Client: The target is acylphosphatase from Apilactobacillus.

Target sequence: MSNKSINVIVKGIVQGVGYRVTVKRIANELNIVGTVQNLKNGNVKIVAAGNSNKIEKFITLIKNNPTPFSKVDDISIESNYQNNNKYSDFKIII

Starting antibody Fv, numbered sequentially along each chain: VH: QITLKESGPTLVKPTQTLTLTCTFSGFSLSTSRLISSWIRQPPGKALEWLASINTRDTKLYNPSLKSRLTVTKDTSKNQVVLTMTNMDPVDTATYYCARLDGSSLAYWGQGTLVTVSS VL: DIQMTQSPSSLSTSVGDRVTITCRASQDIDVVLAWYQQKPGKAPKLLIYDTIILHSGVASRFSGSGSGTDFTFTISSLQPEDVATYFCQQHSPARMTFGQGTKLEIK

In silico complex, binder last:
């Protein structure tokens, strides 16, 4: 069972729409650790680490408009091996 | 300067339908990514969220009041409209329109007191 | 729905005193909580969002802390112009609920 660590930038209508709390709920359900934060440019940054299959499901859920007012226009994903062993839970950071 | 102003009747009779209009200045509803909300406050009581609408016409309603509420927008007039049916004296409150900025309500109208009385 | 419970419901204290108001959420809202000030006859004014971030133009004597379900709002040194009712508010996901308010007065 392989682990995977990613950095994600989410563009769209993703601030002020309950997106961060919903991302955290999804991460906890999938045993994913990391962070989510609002960026000043209106985007959301996500750091996620977990089981490779769970990370793939996480990406699908967070891009499919997980809250009523959210609209994900674009999602950028890159591997980030520096995330390994860095996190023990999933947090919203300011 | 961004401003919001509520307008509509200040007195309605029980069973009547209330229609309130929020007029926005300083930005356009047609191009904004923001969410407009209606919130009321009965005298001396907590704020209660009623409804929200975004520029793509997605609407959310307080579930306890959903059957009585309709929110719409008219982008040509830069207005958002709330309709609430079957008014009752317990609905006496100050009605505010507000706008979400991030996860918070940074912009509020001055509010309009609506009294429901025979 | 997520219920927000504030305490105390009212508070009377002196100019220069430290004021503490608490807010409890019925479910985990992480840090997504705002504080508002409301003076009689006026709309609420946003003071703090995301638990700790001061809204533009808000005096530094106002601060917030907490996470999860338990939150605290603090005025470090009460000023006469701070007489108002204070509310907490959560927004998750896109639904809003407010605390019942804390009326702050000066003795």
């Amino acid at each position: 069972m392989s682990n995977k660590s990613i950095n994600v930038i989410v563009k769209g209508i993703v601030q002020g729409v309950g997106y961060r709390v919903t991302v955290k709920r999804i991460a906890n359900e999938l045993n994913i650790v990391g962070t989510v934060q609002n960026l000043k440019n209106g985007n959301v940054k996500i750091v996620a680490a977990g089981n490779s299959n769970k990370i793939e499901k996480f990406i699908t859920l967070i891009k499919n408009n997980p809250t009523p007012f959210s609209k994900v226009d674009d999602i950028s994903i890159e591997s980030n091996y520096q995330n390994n062993n860095k996190y023990s839970d999933f947090k919203i950071i300011i | 300067q961004i401003t919001l102003k509520e307008s509509g009747p200040t007195l309605v009779k029980p069973t009547q339908t209330l229609t309130l209009t929020c007029t926005f200045s300083g930005f356009s509803l047609s191009t904004s990514r923001l969410i407009s909300s209606w919130i009321r406050q009965p005298p001396g009581k907590a704020l209660e969220w009623l409804a929200s609408i975004n520029t793509r016409d997605t609407k959310l309603y307080n579930p306890s009041l959903k059957s009585r509420l309709t929110v719409t927008k008219d982008t040509s007039k830069n207005q958002v409209v709330l309709t609430m049916t079957n008014m009752d004296p317990v609905d006496t409150a100050t009605y505010y329109c507000a706008r979400l900025d991030g996860s918070s309500l940074a912009y509020w109208g001055q509010g309009t007191l609506v009294t429901v009385s025979s | 729905d997520i219920q927000m419970t504030q305490s105390p419901s009212s508070l009377s204290t002196s100019v220069g005193d430290r004021v503490t108001i608490t807010c409890r959420a019925s479910q985990d809202i992480d840090v997504v909580l705002a504080w508002y000030q409301q003076k009689p006859g006026k709309a609420p004014k946003l003071l703090i969002y995301d638990t700790i971030i001061l809204h533009s133009g808000v005096a530094s004597r106002f601060s917030g802390s907490g996470s999860g379900t338990d939150f605290t709002f603090t005025i470090s040194s009460l000023q006469p112009e701070d007489v108002a009712t204070y509310f907490c508010q959560q927004h998750s996901p896109a639904r809003m609920t407010f605390g019942q308010g804390t009326k702050l007065e000066i003795k």

Consultant: Every structure and binding outcome here is computed, and none comes from a measurement.

Client: The first change is H:L60A, in the binder's heavy chain, where H:Leu60 rests against target Pro68 and Phe69. Should the variant be considered a downgrade from the starting design?

Consultant: No, it is predicted to be essentially a lateral move, so the start remains the parent sequence. H:Ala60 still reaches target Phe69, and the light chain's L:Ala94 picks up target Pro68, which may offset the shorter side chain.

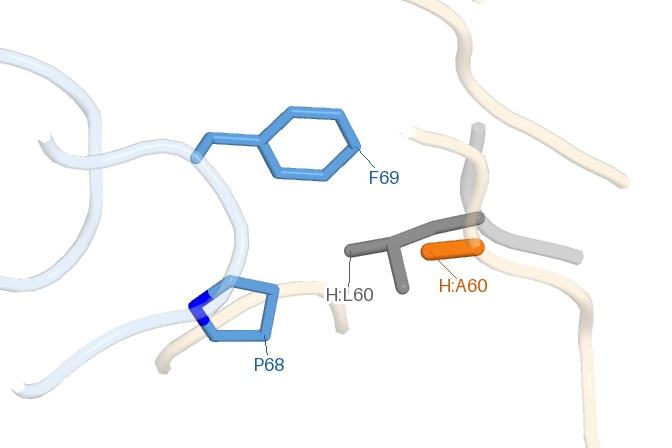
H:L60A beside target Pro68 and Phe69, with the old side chain gray, the new one orange and target residues blue. The close-ups each come from a single predicted structure, whose polar contacts are dashed; the text follows the consensus of the predictions, so the two can differ.

Client: H:Thr58 touches target Phe69, while L:Asp50 forms a salt bridge with target Arg20 and touches Ile94. Should I expect H:T58Q+L:D50T to leave binding intact, or change it?

Consultant: Expect it to change, much for the worse. The variant has no reliable placement on the target. Losing the salt bridge is a plausible cause, but the two changes cannot be separated here.

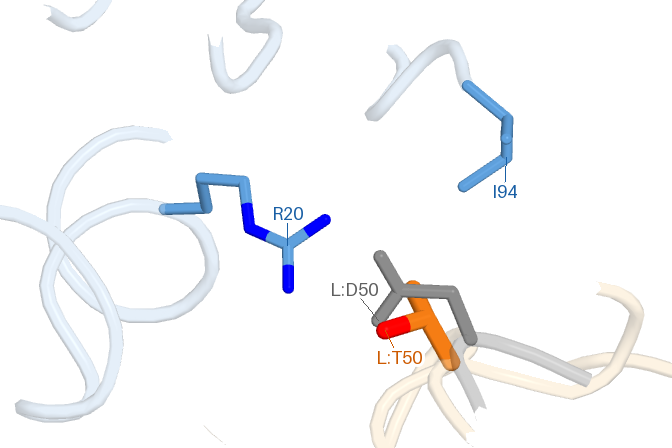
L:D50T near target Arg20 and Ile94, with the variant overlaid on the parent's pose.

Client: H:Asn54 lies against target Phe69, and L:His91 grazes target Gly16 and Gly18. Is H:N54F+L:H91N predicted to be the better binder?

Consultant: No, predicted worse. The pose shifts, with H:Phe54 meeting target Ile13 and Val17 and L:Asn91 hydrogen bonding to the target Gly16 backbone. H:Ile35 and H:Ser52 leave target Phe69, which may cost more than the new contacts return.

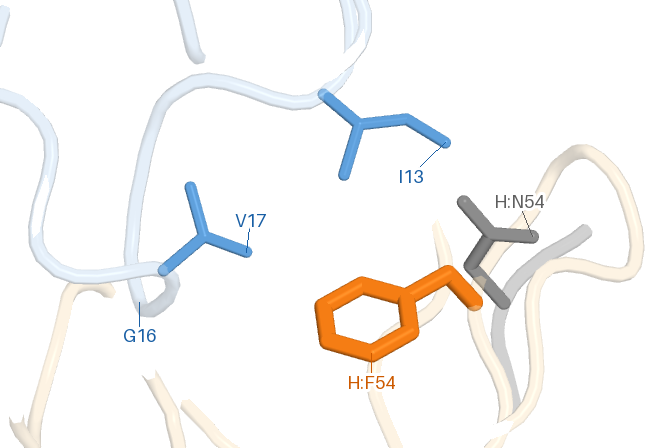
H:N54F near target Ile13, Gly16 and Val17, with the old binder overlaid on the new pose.

Client: Back to H:Leu60, which contacts target Pro68 and Phe69. Is H:L60Y bad news for binding?

Consultant: Yes, the prediction is very bad news. H:Tyr60 keeps those partners, but H:Ile35 and H:Asn54 lose target Phe69. Since alanine is tolerated here, the likely trouble is a bulky ring displacing its neighbors.

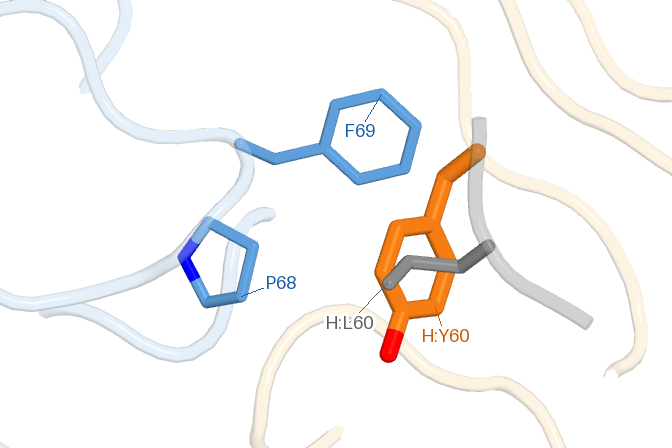
H:L60Y beside target Pro68 and Phe69.

Client: H:Ile53 only brushes target Phe69, and L:Asp50 pairs with target Arg20 beside Ile94. Tell me whether H:I53E+L:D50E affects binding.

Consultant: It seems to: predicted binding weakens. Both glutamates keep the old contacts, but H:Arg56 loses target Lys71 and L:Asp28 loses its salt bridge to target Lys24. Either the longer acid or the charge replacing a hydrophobic residue might unsettle the fit.

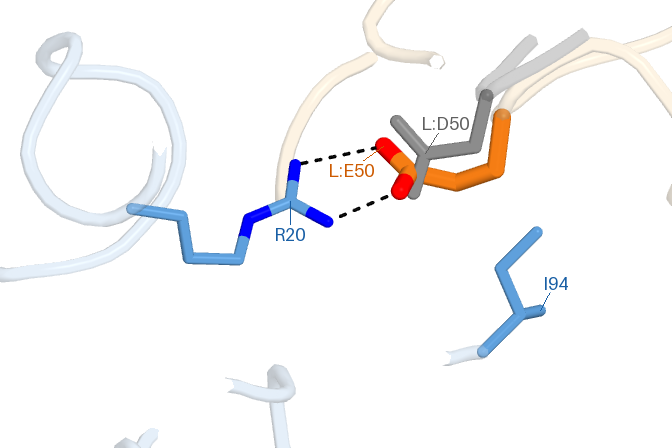
L:D50E beside target Arg20 and Ile94.

Client: Consider L:I29W+L:I52F, where L:Ile29 scarcely reaches target Val21 and L:Ile52 sits against target Ile94. Does it raise, lower or preserve binding?

Consultant: It lowers predicted binding sharply, leaving no dependable bound arrangement. One or both aromatic rings may be too large for the space the isoleucines fill.

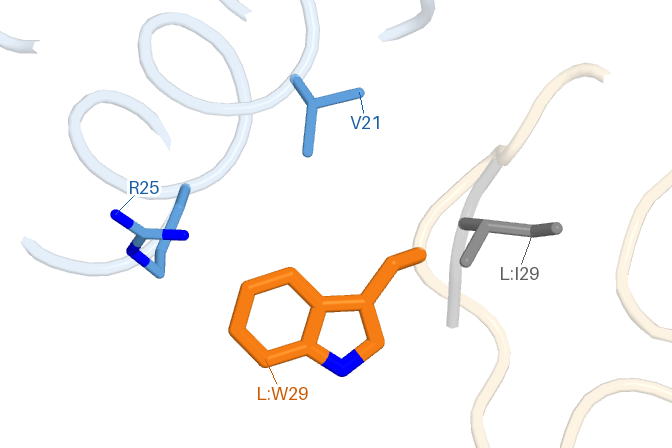
L:I29W near target Val21 and Arg25.

Client: L:Asp30 lies against target Lys24 and Ile92 and forms a salt bridge with that lysine. Is L:D30V a downgrade from the parent sequence?

Consultant: Yes, a large predicted downgrade, with no trustworthy pose. Valine could offer nonpolar contact but cannot pair with lysine, so this single change suggests that the acid matters.

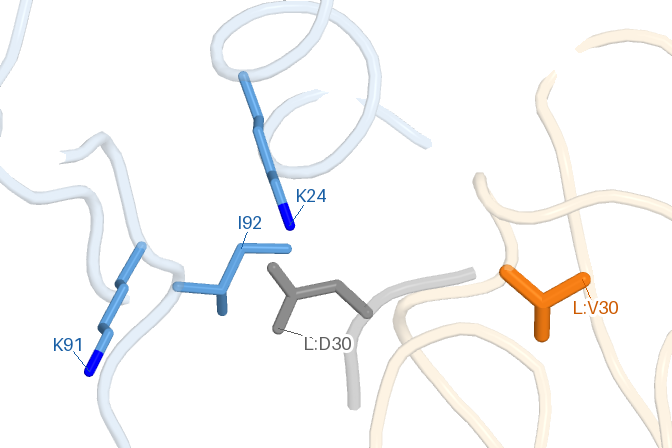
L:D30V near target Lys24, Lys91 and Ile92, overlaid on the parent's pose.

Client: L:D50L replaces only the aspartate that meets target Arg20 and Ile94. Should I expect binding to stay intact, or change?

Consultant: Expect a change, far for the worse, and again the complex cannot be placed with confidence. Leucine might suit target Ile94, but it probably leaves target Arg20 without a needed countercharge.

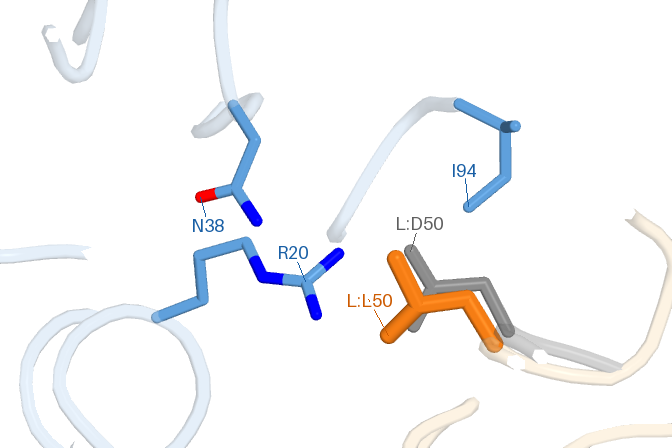
L:D50L near target Arg20, Asn38 and Ile94, overlaid on the parent's pose.

Client: H:Ser103 skims target Gly16 and Arg20, and L:Ile53 contacts target Ile94. Is H:S103D+L:I53L predicted to be the better binder?

Consultant: Yes, predicted better, and both changes enter the parent sequence. H:Asp103 forms a salt bridge with target Arg20, nestles against Gly16, and hydrogen bonds to that glycine's backbone and to target Asn38. L:Leu53 simply keeps target Ile94. The new polar network is the likelier source of the gain, although neither change is tested alone.

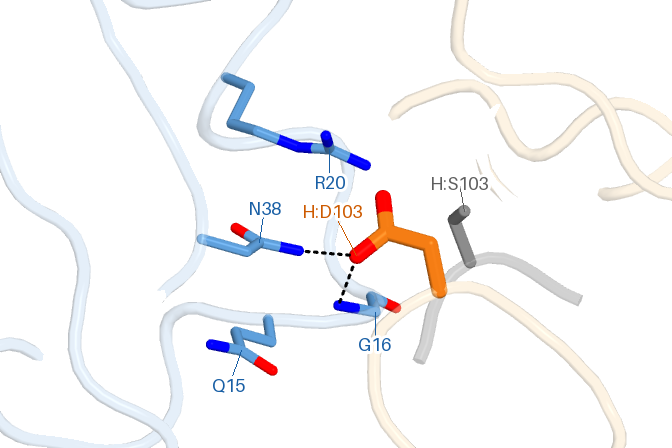
H:S103D among target Gln15, Gly16, Arg20 and Asn38.

Client: L:Pro93 rests on target Gly18 and Thr67. Is L:P93K bad news for binding?

Consultant: No, it is predicted to be good news, and it joins the parent sequence. L:Lys93 only grazes target Gly18, and H:Asn54 loses a hydrogen bond to the target Phe69 backbone, so the contacts do not explain the gain.

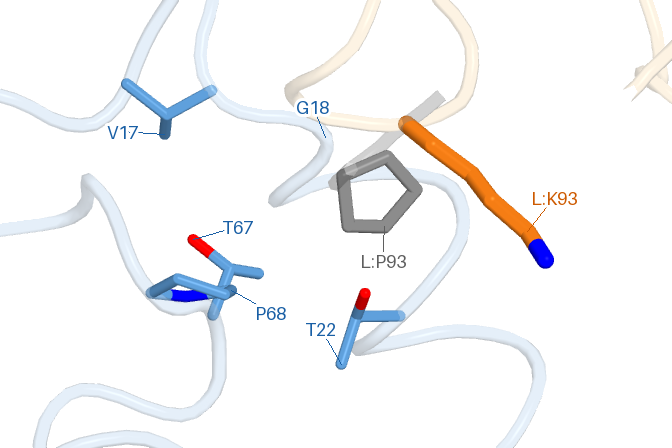
L:P93K near target Gly18, Thr67 and Pro68.

Client: L:His91 now touches target Gly16 and hydrogen bonds to its backbone, while L:Ser92 contacts target Val21. Tell me whether L:H91N+L:S92L affects binding.

Consultant: It doesn't appear to in the predictions, so the parent sequence stays. L:Asn91 hardly reaches target Gly16, and L:Leu92 keeps target Val21. H:Asn54 regains its bond to the target Phe69 backbone, perhaps balancing the loss.

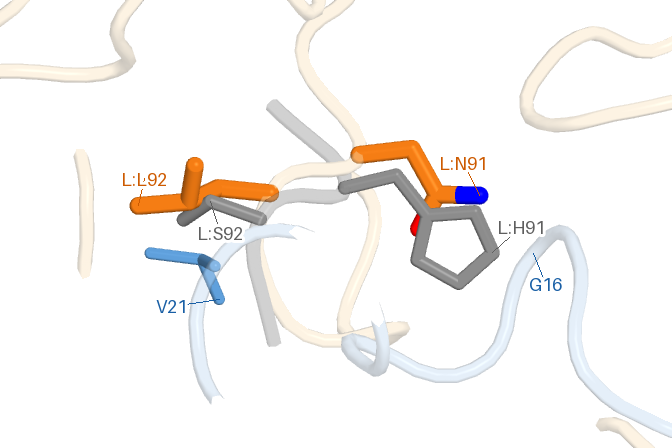
L:H91N+L:S92L beside target Gly16 and Val21.

Client: Consider H:N54M+H:D103W. H:Asn54 touches target Ile13 and Phe69, and H:Asp103 engages target Gly16, Arg20 and Asn38. Does this raise, lower or preserve binding?

Consultant: It lowers modelled binding greatly. H:Met54 keeps the same neighbors. H:Trp103 hydrogen bonds to target Gln15 and lies against it and Asn38, but the salt bridge and the aspartate's hydrogen bonds are gone. That loss probably dominates, though the methionine may contribute.

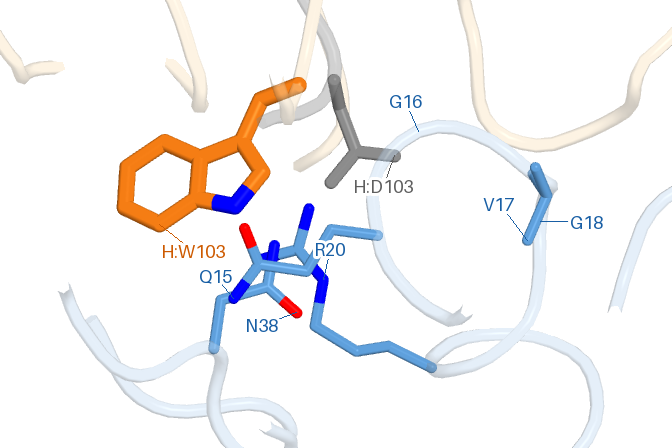
H:D103W among target Gln15, Gly16, Arg20 and Asn38.

Client: H:Arg56 lies along target Ile13 and Lys71 and pairs with target Asp73. L:Val32 is at the fringe of target Arg20, Val21 and Ile92. Is H:R56D+L:V32Q a downgrade?

Consultant: Yes, a predicted downgrade. H:Asp56 makes only glancing contact with target Ile13 and Lys71. L:Gln32 hydrogen bonds to target Arg20, while L:His91 loses target Gly16. Either the charge reversal or crowding near target Arg20 could be responsible.

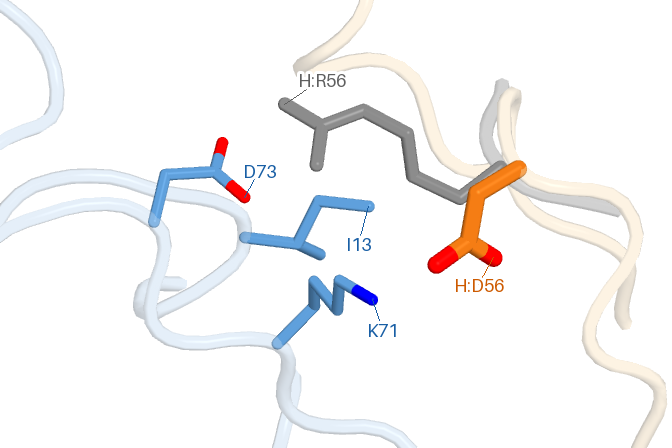
H:R56D near target Ile13, Lys71 and Asp73.

Client: Take H:R56D alone, replacing the same arginine beside target Ile13, Lys71 and Asp73. Should I expect it to leave binding intact, or change it?

Consultant: Expect it to stay about intact, and the parent sequence is kept. H:Asp56 sits near the like charge of target Asp73 but forms a salt bridge with target Lys71, while H:Arg33 takes over target Asp73. This mixed patch seems to accept either charge, which points to L:V32Q, alone or in combination, as the previous round's problem.

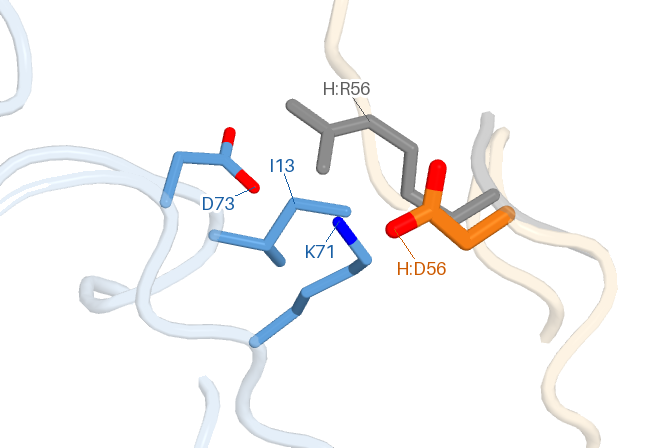
H:R56D beside target Ile13, Lys71 and Asp73.

Client: H:R56H+L:H91N replaces that arginine and the histidine bonded to the target Gly16 backbone. Is this variant predicted to be the better binder?

Consultant: Yes, predicted better, and it becomes the parent sequence. H:His56 rests against target Lys71, and L:Asn91 just brushes target Gly16. H:Arg33 gains target Ile13 and H:Asn54 bonds to the target Phe69 backbone, so the benefit may be indirect. L:H91N brings no gain in its earlier pairings, but the credit here belongs to the pair.

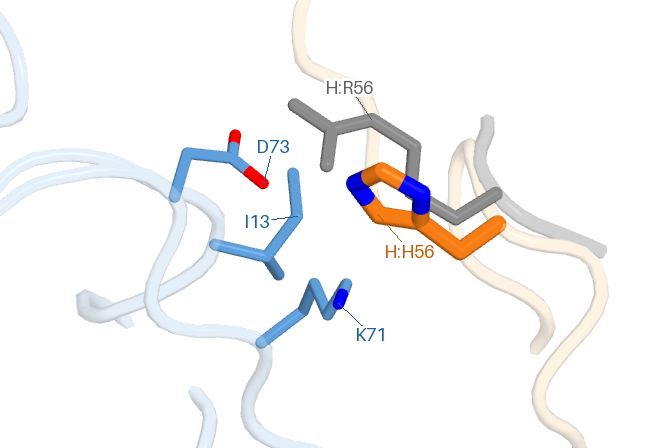
H:R56H beside target Ile13, Lys71 and Asp73.

Client: H:Ile35 now contacts target Ile13, Gly16 and Phe69, while L:Ser92 skims target Gly18 and Val21. Is H:I35R+L:S92N bad news for binding?

Consultant: Yes, very bad news by the prediction. H:Arg35 keeps target Ile13 and bonds to the target Gln15 backbone, but gives up Gly16 and Phe69. L:Asn92 stays peripheral. The likelier cause is a long, charged side chain in a largely nonpolar spot.

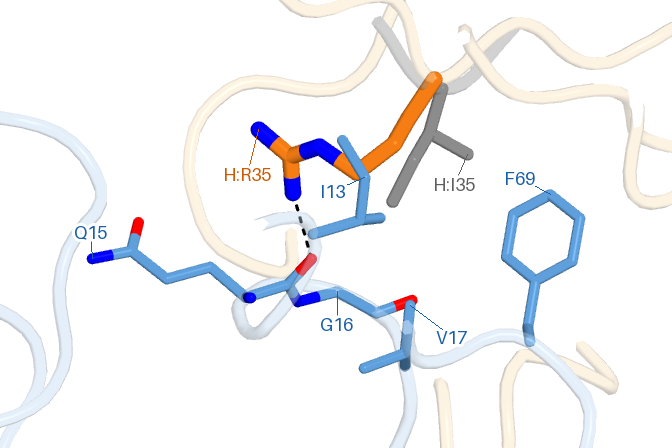
H:I35R among target Ile13, Gln15, Gly16 and Phe69.

Client: H:His56 touches target Lys71, and L:Ile52 touches target Ile94. Tell me whether H:H56D+L:I52Y affects binding.

Consultant: It doesn't appear to: computed binding is comparable, and neither change is kept. H:Asp56 contacts target Ile13, and L:Tyr52 retains target Ile94. An aromatic ring can evidently fit there, which casts more suspicion on the tryptophan in L:I29W+L:I52F.

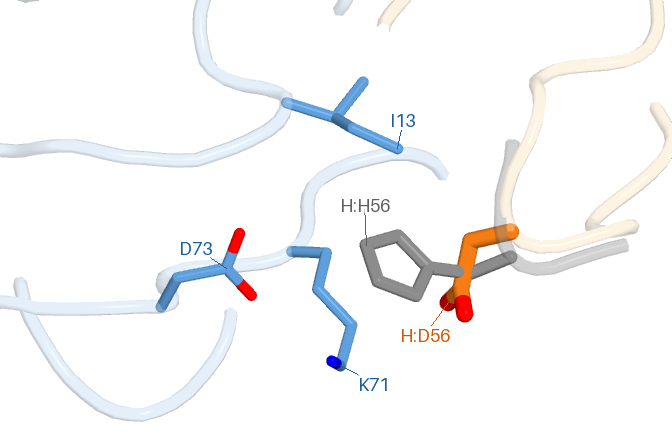
H:H56D beside target Ile13, Lys71 and Asp73.

Client: Consider H:D103G+L:N91E. H:Asp103 holds target Gly16, Arg20 and Asn38, while L:Asn91 only grazes that glycine. Does it raise, lower or preserve binding?

Consultant: It lowers predicted binding. H:Gly103 scarcely meets target Gln15 and Gly16, and H:Gly102 loses its backbone hydrogen bond to the latter. L:Glu91 makes only faint contact with target Gly16 and Gly18. Losing the aspartate's network is the probable cause, though the glutamate may share the blame.

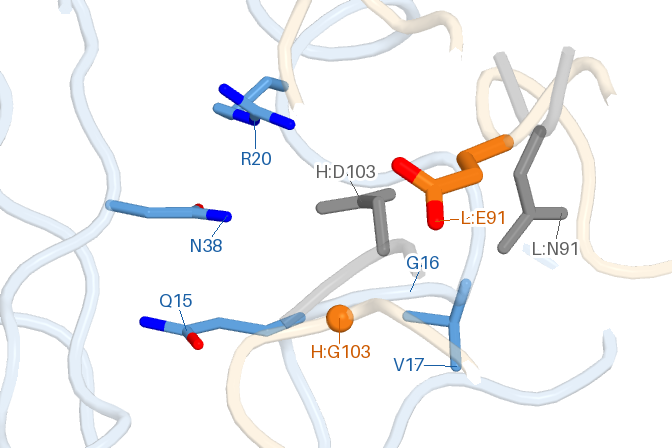
H:D103G+L:N91E near target Gln15, Gly16, Arg20 and Asn38.

Client: Which design comes out best overall?

Consultant: The one carrying H:R56H+H:S103D+L:I53L+L:H91N+L:P93K. It is predicted to bind far better than the start, with a confidently modelled interface.

Final sequence: VH: QITLKESGPTLVKPTQTLTLTCTFSGFSLSTSRLISSWIRQPPGKALEWLASINTHDTKLYNPSLKSRLTVTKDTSKNQVVLTMTNMDPVDTATYYCARLDGDSLAYWGQGTLVTVSS VL: DIQMTQSPSSLSTSVGDRVTITCRASQDIDVVLAWYQQKPGKAPKLLIYDTILLHSGVASRFSGSGSGTDFTFTISSLQPEDVATYFCQQNSKARMTFGQGTKLEIK

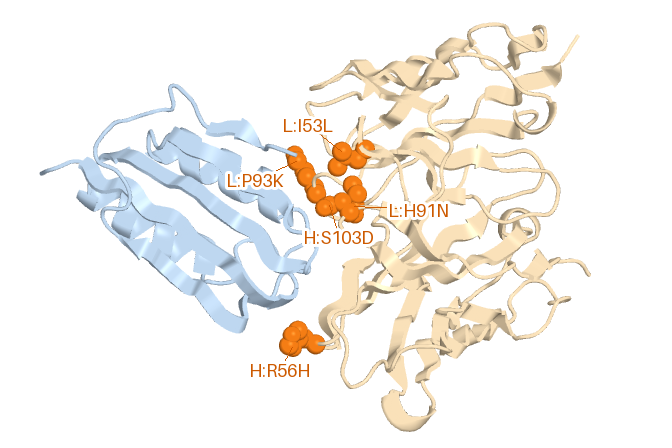
The whole final complex, with the target pale blue, the binder pale orange and side chains that differ from the start as orange spheres.

Client: What does this target want from a binder?

Consultant: The predictions favor short acids facing its basic residues: L:Asp30 at target Lys24, and L:Asp50 and H:Asp103 at target Arg20. Single changes support the light-chain pair. The case for H:Asp103, which also bonds to target Asn38 and the Gly16 backbone, rests on combined changes.

They also favor modestly sized side chains around target Phe69, supplied by H:Ile35, H:Ser52, H:Asn54, H:Thr58 and H:Leu60, and hydrophobic cover for target Ile94 from L:Val31, L:Ile52 and L:Leu53. H:56 tolerates either charge, with histidine doing best alongside L:Asn91. Lysine is preferred to proline at L:93, for no evident reason.

The predictions argue against removing those acids or putting a large ring at H:60. Less certainly, because the changes come in pairs, they disfavor arginine at H:35, glutamine at L:32, and bulky residues at H:54 or L:29.